Our target is a transcriptional regulator of the XRE family from Cytophagales, possibly just one domain of it. The site is a mostly helical surface, where charged side chains flank a short hydrophobic loop.

The target sequence is: MGHNRDLGYVKAFGKHLKRLRLAKSLSQEELSYKCVIPTSQIGRFERGERSPTLNTIRILAEGLGEEPSKLLEFKYKVKRDL

We start from this antibody Fv: VH: EVKLLESGPGLVQPSQTLSLTCTVSGFSLTDSLISWVRQPPGKGLEWIAAIGGDRIKRYNSALKSRLSINRDTSKSQVFLKMNSLQTEDTAIYFCTRKGPGGTTDYWGPGTMVTVSS VL: DIQMTQSPPSLSASLGDKVTITCQASQDISKHLAWYQQKPGKAPRQLIRYASILQLGTPSRFSGSGSGRDFSFSISNVASEDIASYYCLQDYKVPTFGAGTKLEIK

Computed backbone of the complex, before any changes:
Amino acid sequence: MGHNRDLGYVKAFGKHLKRLRLAKSLSQEELSYKCVIPTSQIGRFERGERSPTLNTIRILAEGLGEEPSKLLEFKYKVKRDL
Amino acid sequence: EVKLLESGPGLVQPSQTLSLTCTVSGFSLTDSLISWVRQPPGKGLEWIAAIGGDRIKRYNSALKSRLSINRDTSKSQVFLKMNSLQTEDTAIYFCTRKGPGGTTDYWGPGTMVTVSS
Amino acid sequence: DIQMTQSPPSLSASLGDKVTITCQASQDISKHLAWYQQKPGKAPRQLIRYASILQLGTPSRFSGSGSGRDFSFSISNVASEDIASYYCLQDYKVPTFGAGTKLEIK
């Protein structure tokens, strides 16, 4: 189910997610607890190994105490031939 | 249907260990946060402990030295142990569930525990 | 630990009144605040999550607001079925409840 993914974008999201979590001084386990999402899944999102669904983005934002739009506020340069 | 049911000893003596079981159905423990909350008669609610989907545990800071929470996923059960009981531990004990995203909230009916000699 | 100071401890209201209950956190908890209703002899029920989001089945006359340290819960058009105790809960860190507010109808 990953054939529609831009892996560069997913990795950029994961880096941004990690930055937001660290800015809140939360471990992956603490965010896992707040979101009721397995710690391993938090790690997979942060490493760009899994693309979260729209609902998962909302859940992560609530756990971080952020608006959902904040999770998408990161820079990403689209690769050529888009 | 999501269901939670607490079971426990009812009456226990001071200094003994309380063992409570929350038996669940209608959902998987691996994607749930199960918490214990107690309420002394005529008083407010007190959060006690929780265990998450990957067995991350949290305890009330004042009670932590006396508490142990565990689960058995294959039996759909969550266990709370509390050592060194005192009369102040007399309360109704509830288990509660939050599912993925923390957006759902289900409670058992509670079980009364009386600590008395 | 985060202390939640809930006010008032009790309220008496007439049918149709608007009532307001407050909770103050001892530190910033963002919007990690829920409101619970407990009717006599029953288990609690979550009415509001994330400070202001109504749970499924919560009547629209209930509302919550606030962020940071100061939070409010209101019932407009109080009805007889609203006789209950109400509690805030923070889950930003180790969860803690407010002391509760008992609502009675005159």

Numbering runs sequentially along each chain and follows no antibody scheme. The structures and binding effects we will see may be plausible, but all are computed, never measured.

At the outset, the heavy chain lies against the target's Glu29, Tyr33 and the stretch from Cys35 to Thr39. The light chain meets target Lys34, Glu62, Gly63 and Glu67. Each mutant is compared with the baseline, our best design up to that point.

We begin with heavy-chain D54K, and predicted binding is weaker. In CDR-H2, Asp54 rests on target Pro38 and hydrogen-bonds to both the backbone and side chain of Thr39. Lysine is longer and cannot accept such bonds, and it finds no lasting partner. Elsewhere, light-chain Lys31 loses its salt bridge to target Glu67, while the backbone of light-chain Asp91 gains a hydrogen bond to target Lys34. We keep the aspartate.

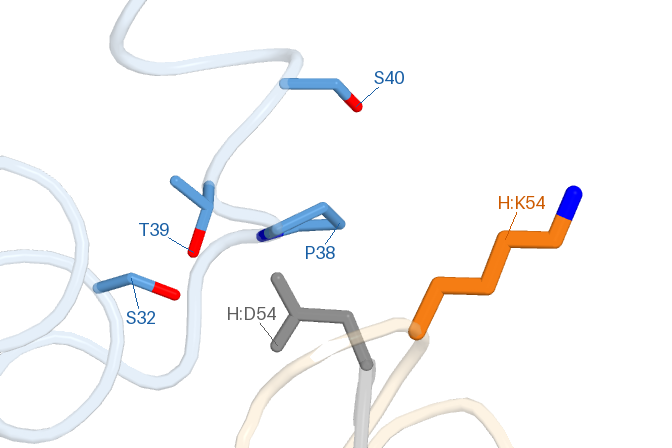
Heavy-chain D54K beside target Pro38 and Thr39, with the old side chain gray, the new one orange and target residues blue. In every panel, a dashed line is a polar contact in that particular model; the text follows the consensus of the predictions, so the two can differ.

Heavy-chain T103D is predicted to be helpful. This CDR-H3 threonine only grazes target Arg58, whereas aspartate forms a salt bridge with it. Placing a negative charge beside that arginine probably explains the gain, and this mutant becomes the baseline.

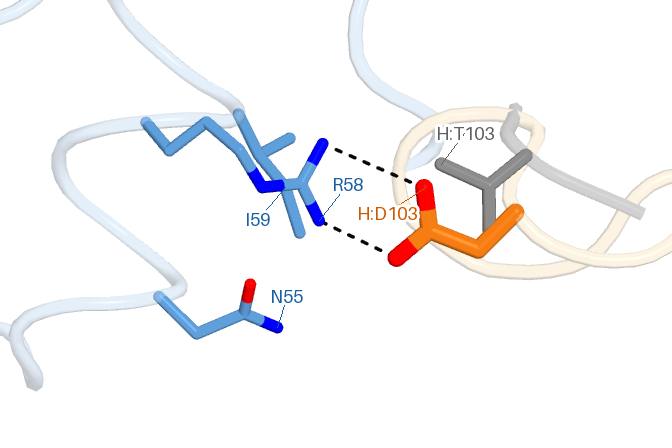
Heavy-chain T103D with target Asn55, Arg58 and Ile59.

With heavy-chain D54Y, the modelled interaction gets much weaker. The ring lies against target Pro38, but both hydrogen bonds to Thr39 disappear. Target Tyr33 also trades its contact with heavy-chain Ala50 for one with Ile56. Taken with the lysine result, this suggests that a short hydrogen-bond acceptor fits here better than a large side chain. Asp54 stays.

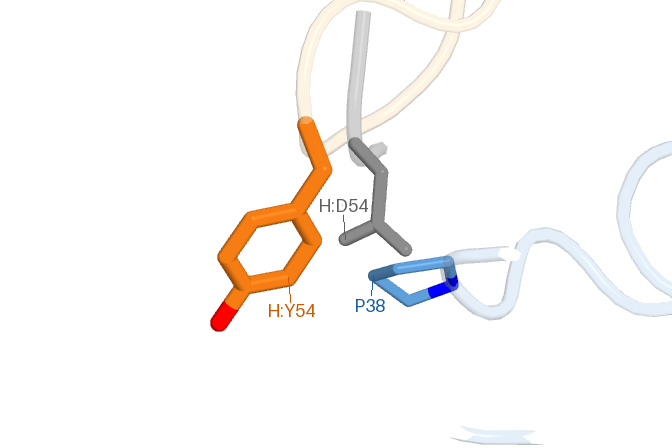
Heavy-chain D54Y near target Pro38, with the old binder laid onto the new pose.

Heavy-chain G52F outperforms the baseline in silico. The CDR-H2 glycine has no persistent contact, while phenylalanine nestles against target Ser32, Val36, Ile37 and Pro38. Target Tyr33 again exchanges heavy-chain Ala50 for Ile56. Notice that heavy-chain Asp54 loses both bonds to target Thr39, so they are not indispensable: covering this largely hydrophobic patch appears to more than repay them. Our baseline is now heavy-chain G52F/T103D.

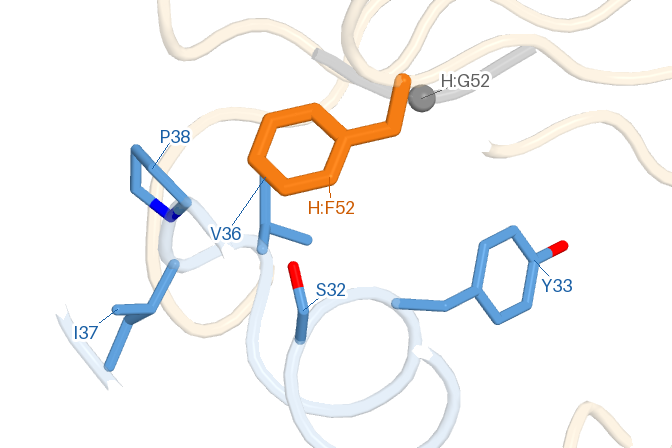
Heavy-chain G52F with target Ser32, Tyr33, Val36, Ile37 and Pro38.

Light-chain I53L leaves predicted binding about the same. Either residue at this CDR-L2 position just brushes target Glu62, so rearranging the hydrocarbon probably offers that acid nothing new. We retain isoleucine.

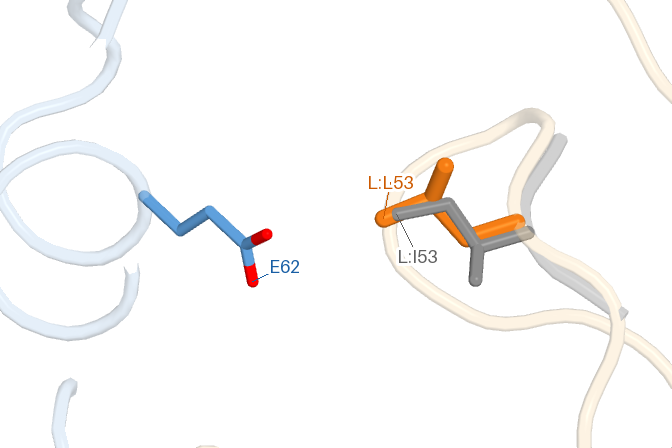
Light-chain I53L beside target Glu62.

In CDR-L1, light-chain S30H is predicted to be harmless, without being helpful. Serine makes only glancing contact with target Gly65, and the larger histidine does no more. The baseline stands.

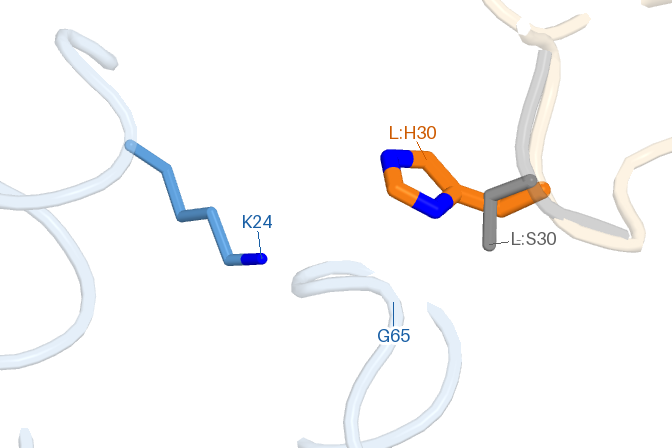
Light-chain S30H with target Lys24 and Gly65.

For heavy-chain R55S, the modelled interaction is essentially unchanged. The CDR-H2 arginine forms a salt bridge with target Glu29, which serine scarcely reaches. Perhaps competition from water makes this pair worth little; evidently salt bridges are not all equal. With nothing gained, Arg55 remains.

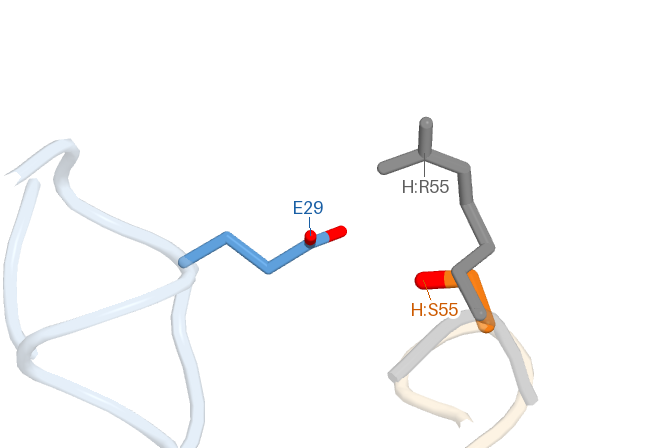
Heavy-chain R55S beside target Glu29.

Heavy-chain R58K performs on a par with the baseline in silico. Arginine and lysine both lean on target Tyr33 from CDR-H2. Each offers a long, positively charged side chain, which seems adequate beside this ring. We stay with arginine.

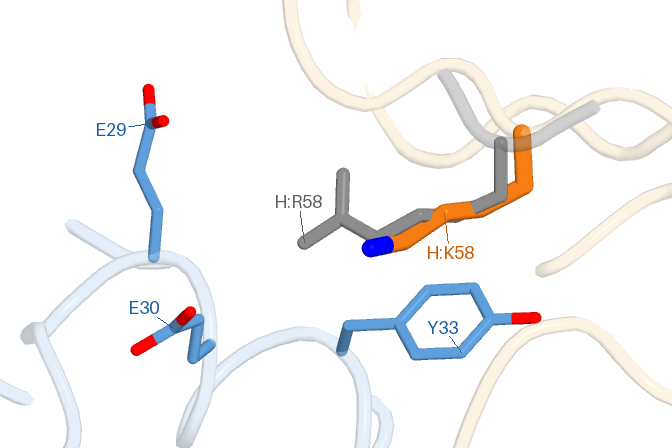
Heavy-chain R58K with target Glu29, Glu30 and Tyr33.

Light-chain Y92S makes little difference to predicted binding. This CDR-L3 residue hydrogen-bonds to target Lys34 through its backbone, which presumably explains why the ring can go. Light-chain Tyr50 also picks up a bond to the backbone of target Glu66, but we do not adopt the mutation.

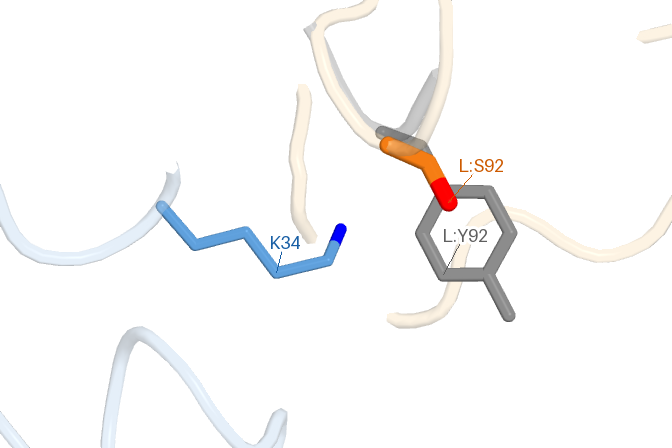
Light-chain Y92S beside target Lys34.

Light-chain Y50R is predicted to be neutral. The CDR-L2 tyrosine rests against target Glu62; arginine preserves that contact and adds a hydrogen bond to the Glu62 backbone, though no salt bridge. Meanwhile, heavy-chain Asp103 comes close to the same glutamate, and their repulsion may offset the new bond. Tyrosine stays.

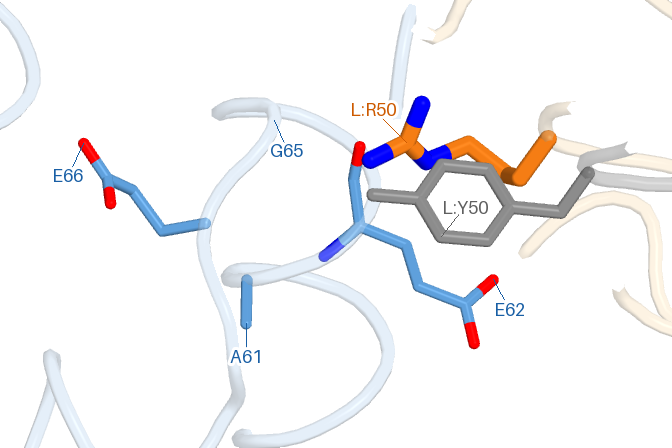
Light-chain Y50R with target Ala61, Glu62, Gly65 and Glu66.

With heavy-chain P100L, the modelled interaction holds steady. This CDR-H3 proline lightly touches target Cys35, Val36 and Ile59, whereas leucine settles against Ile37 and Ile59. That looks like a good hydrophobic match, but heavy-chain Asp103 again nears target Glu62, possibly cancelling the benefit. We keep proline.

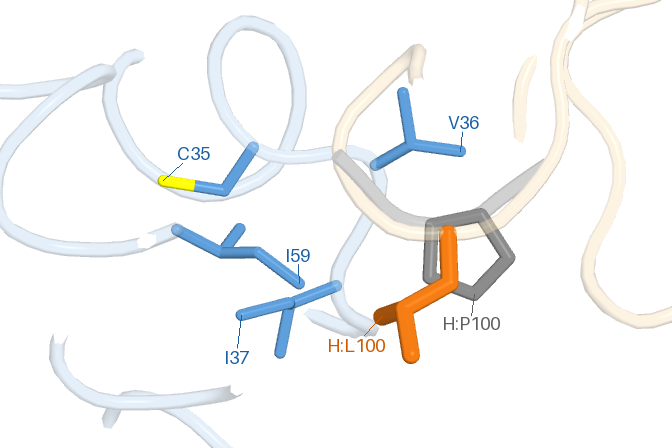
Heavy-chain P100L with target Cys35, Val36, Ile37 and Ile59.

Light-chain I53V neither outperforms nor underperforms in silico. The shorter valine gives up isoleucine's faint contact with target Glu62. Together with the leucine mutant, it suggests that this position contributes little, and the baseline is unchanged.

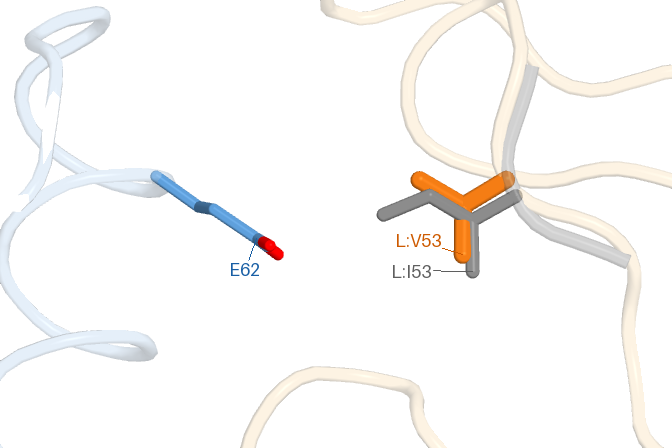
Light-chain I53V near target Glu62.

Heavy-chain K98W is predicted to be harmful. Both lysine and tryptophan only skim target Val36, so the contacts do not explain the loss. The bulky ring might disturb CDR-H3 itself, but that is conjecture. Lys98 stays.

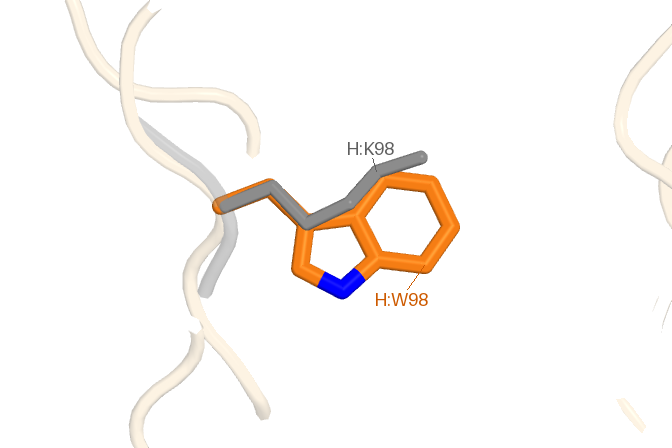
Heavy-chain K98W, with no target residue close enough to be drawn.

After light-chain Y50F, predicted binding is much as before. Phenylalanine still lies against target Glu62 and adds contact with Gly65, whose backbone gains a hydrogen bond from light-chain Ser30. The hydroxyl seems dispensable, and all three residues seen here preserve the Glu62 contact. We retain tyrosine.

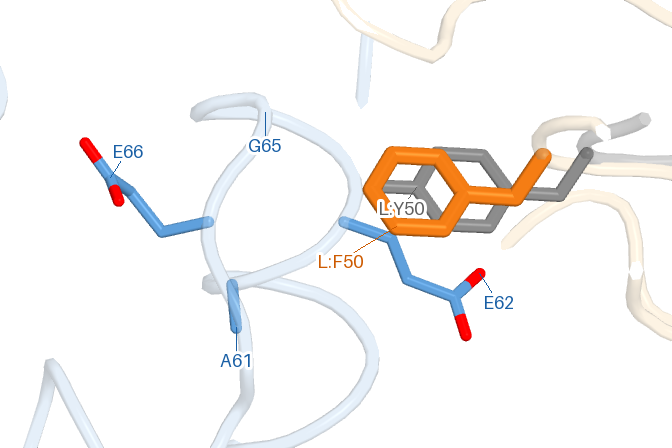
Light-chain Y50F with target Ala61, Glu62, Gly65 and Glu66.

Heavy-chain G101L underperforms in silico. The CDR-H3 glycine makes a backbone-to-backbone hydrogen bond with target Cys35. Leucine loses it, instead bonding through its backbone to target Arg58 and leaning on Glu62. Heavy-chain Ala50 regains target Tyr33, and light-chain Tyr50 reaches target Gly65 and the Glu66 backbone, yet these additions do not compensate. Glycine probably permits a close approach that a side chain obstructs, and we keep it.

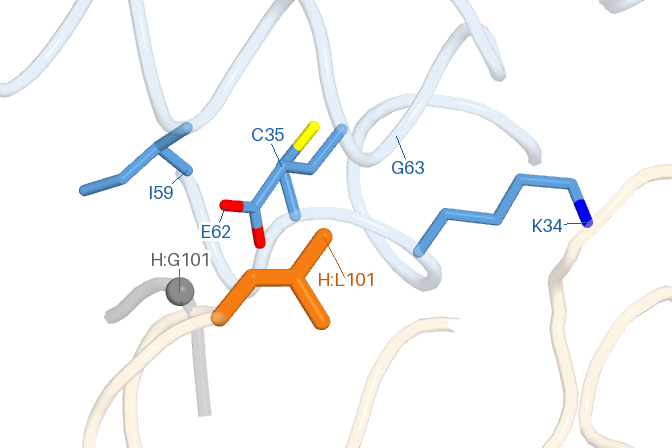
Heavy-chain G101L with target Lys34, Cys35, Ile59, Glu62 and Gly63.

Heavy-chain P100T has no appreciable effect on the modelled interaction. Threonine replaces proline's light contacts with a hydrogen bond to the backbone of target Val36, and light-chain Tyr50 bonds to the backbone of target Glu66. This position seems to tolerate polar and hydrophobic residues without rewarding either, so proline remains.

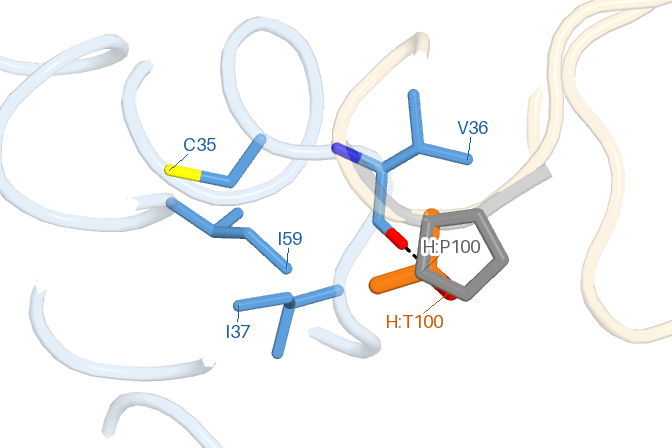
Heavy-chain P100T with target Cys35, Val36, Ile37 and Ile59.

The best design overall is therefore heavy-chain G52F/T103D, with the light chain unchanged. Its predicted binding is much stronger than that of the starting antibody, and its interface is modelled with confidence.

Its sequence is: VH: EVKLLESGPGLVQPSQTLSLTCTVSGFSLTDSLISWVRQPPGKGLEWIAAIFGDRIKRYNSALKSRLSINRDTSKSQVFLKMNSLQTEDTAIYFCTRKGPGGDTDYWGPGTMVTVSS VL: DIQMTQSPPSLSASLGDKVTITCQASQDISKHLAWYQQKPGKAPRQLIRYASILQLGTPSRFSGSGSGRDFSFSISNVASEDIASYYCLQDYKVPTFGAGTKLEIK

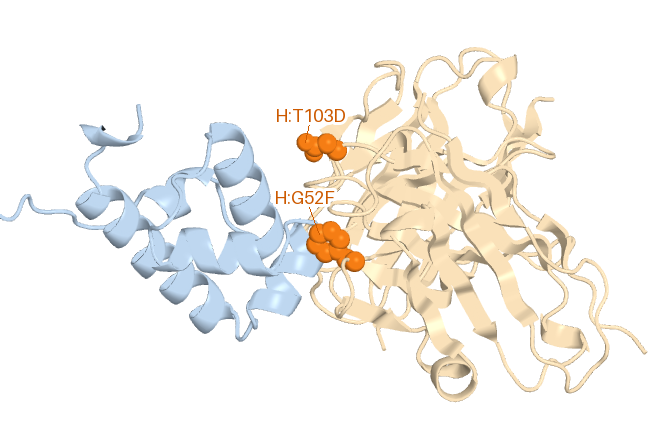
The final complex, with the target pale blue, the binder pale orange and the side chains that differ from the start as orange spheres.

So what does this target want? The predictions favor an aromatic ring at heavy-chain position 52, covering target Ser32, Val36, Ile37 and Pro38, and a short acidic side chain at heavy-chain 103, facing target Arg58. They also favor glycine at heavy-chain 101, bonded to the backbone of target Cys35.

Around these, heavy-chain Leu33, Ile56 and Arg58 gather on target Tyr33, with lysine an acceptable substitute for the arginine. Light-chain His32, Arg49 and Tyr50 engage target Glu62, and the backbone at light-chain 92 holds target Lys34. There is latitude, though no predicted gain, among the residues tried at heavy-chain 55 and 100 and light-chain 30, 50, 53 and 92.

The predictions argue against tryptophan at heavy-chain 98, leucine at 101, and lysine or tyrosine at 54, although that position was tested only before Phe52 arrived. Extra contacts alone often bring no predicted benefit. What the models favor here is a ring on the hydrophobic loop, an acid at the arginine, and an undisturbed backbone pairing between them.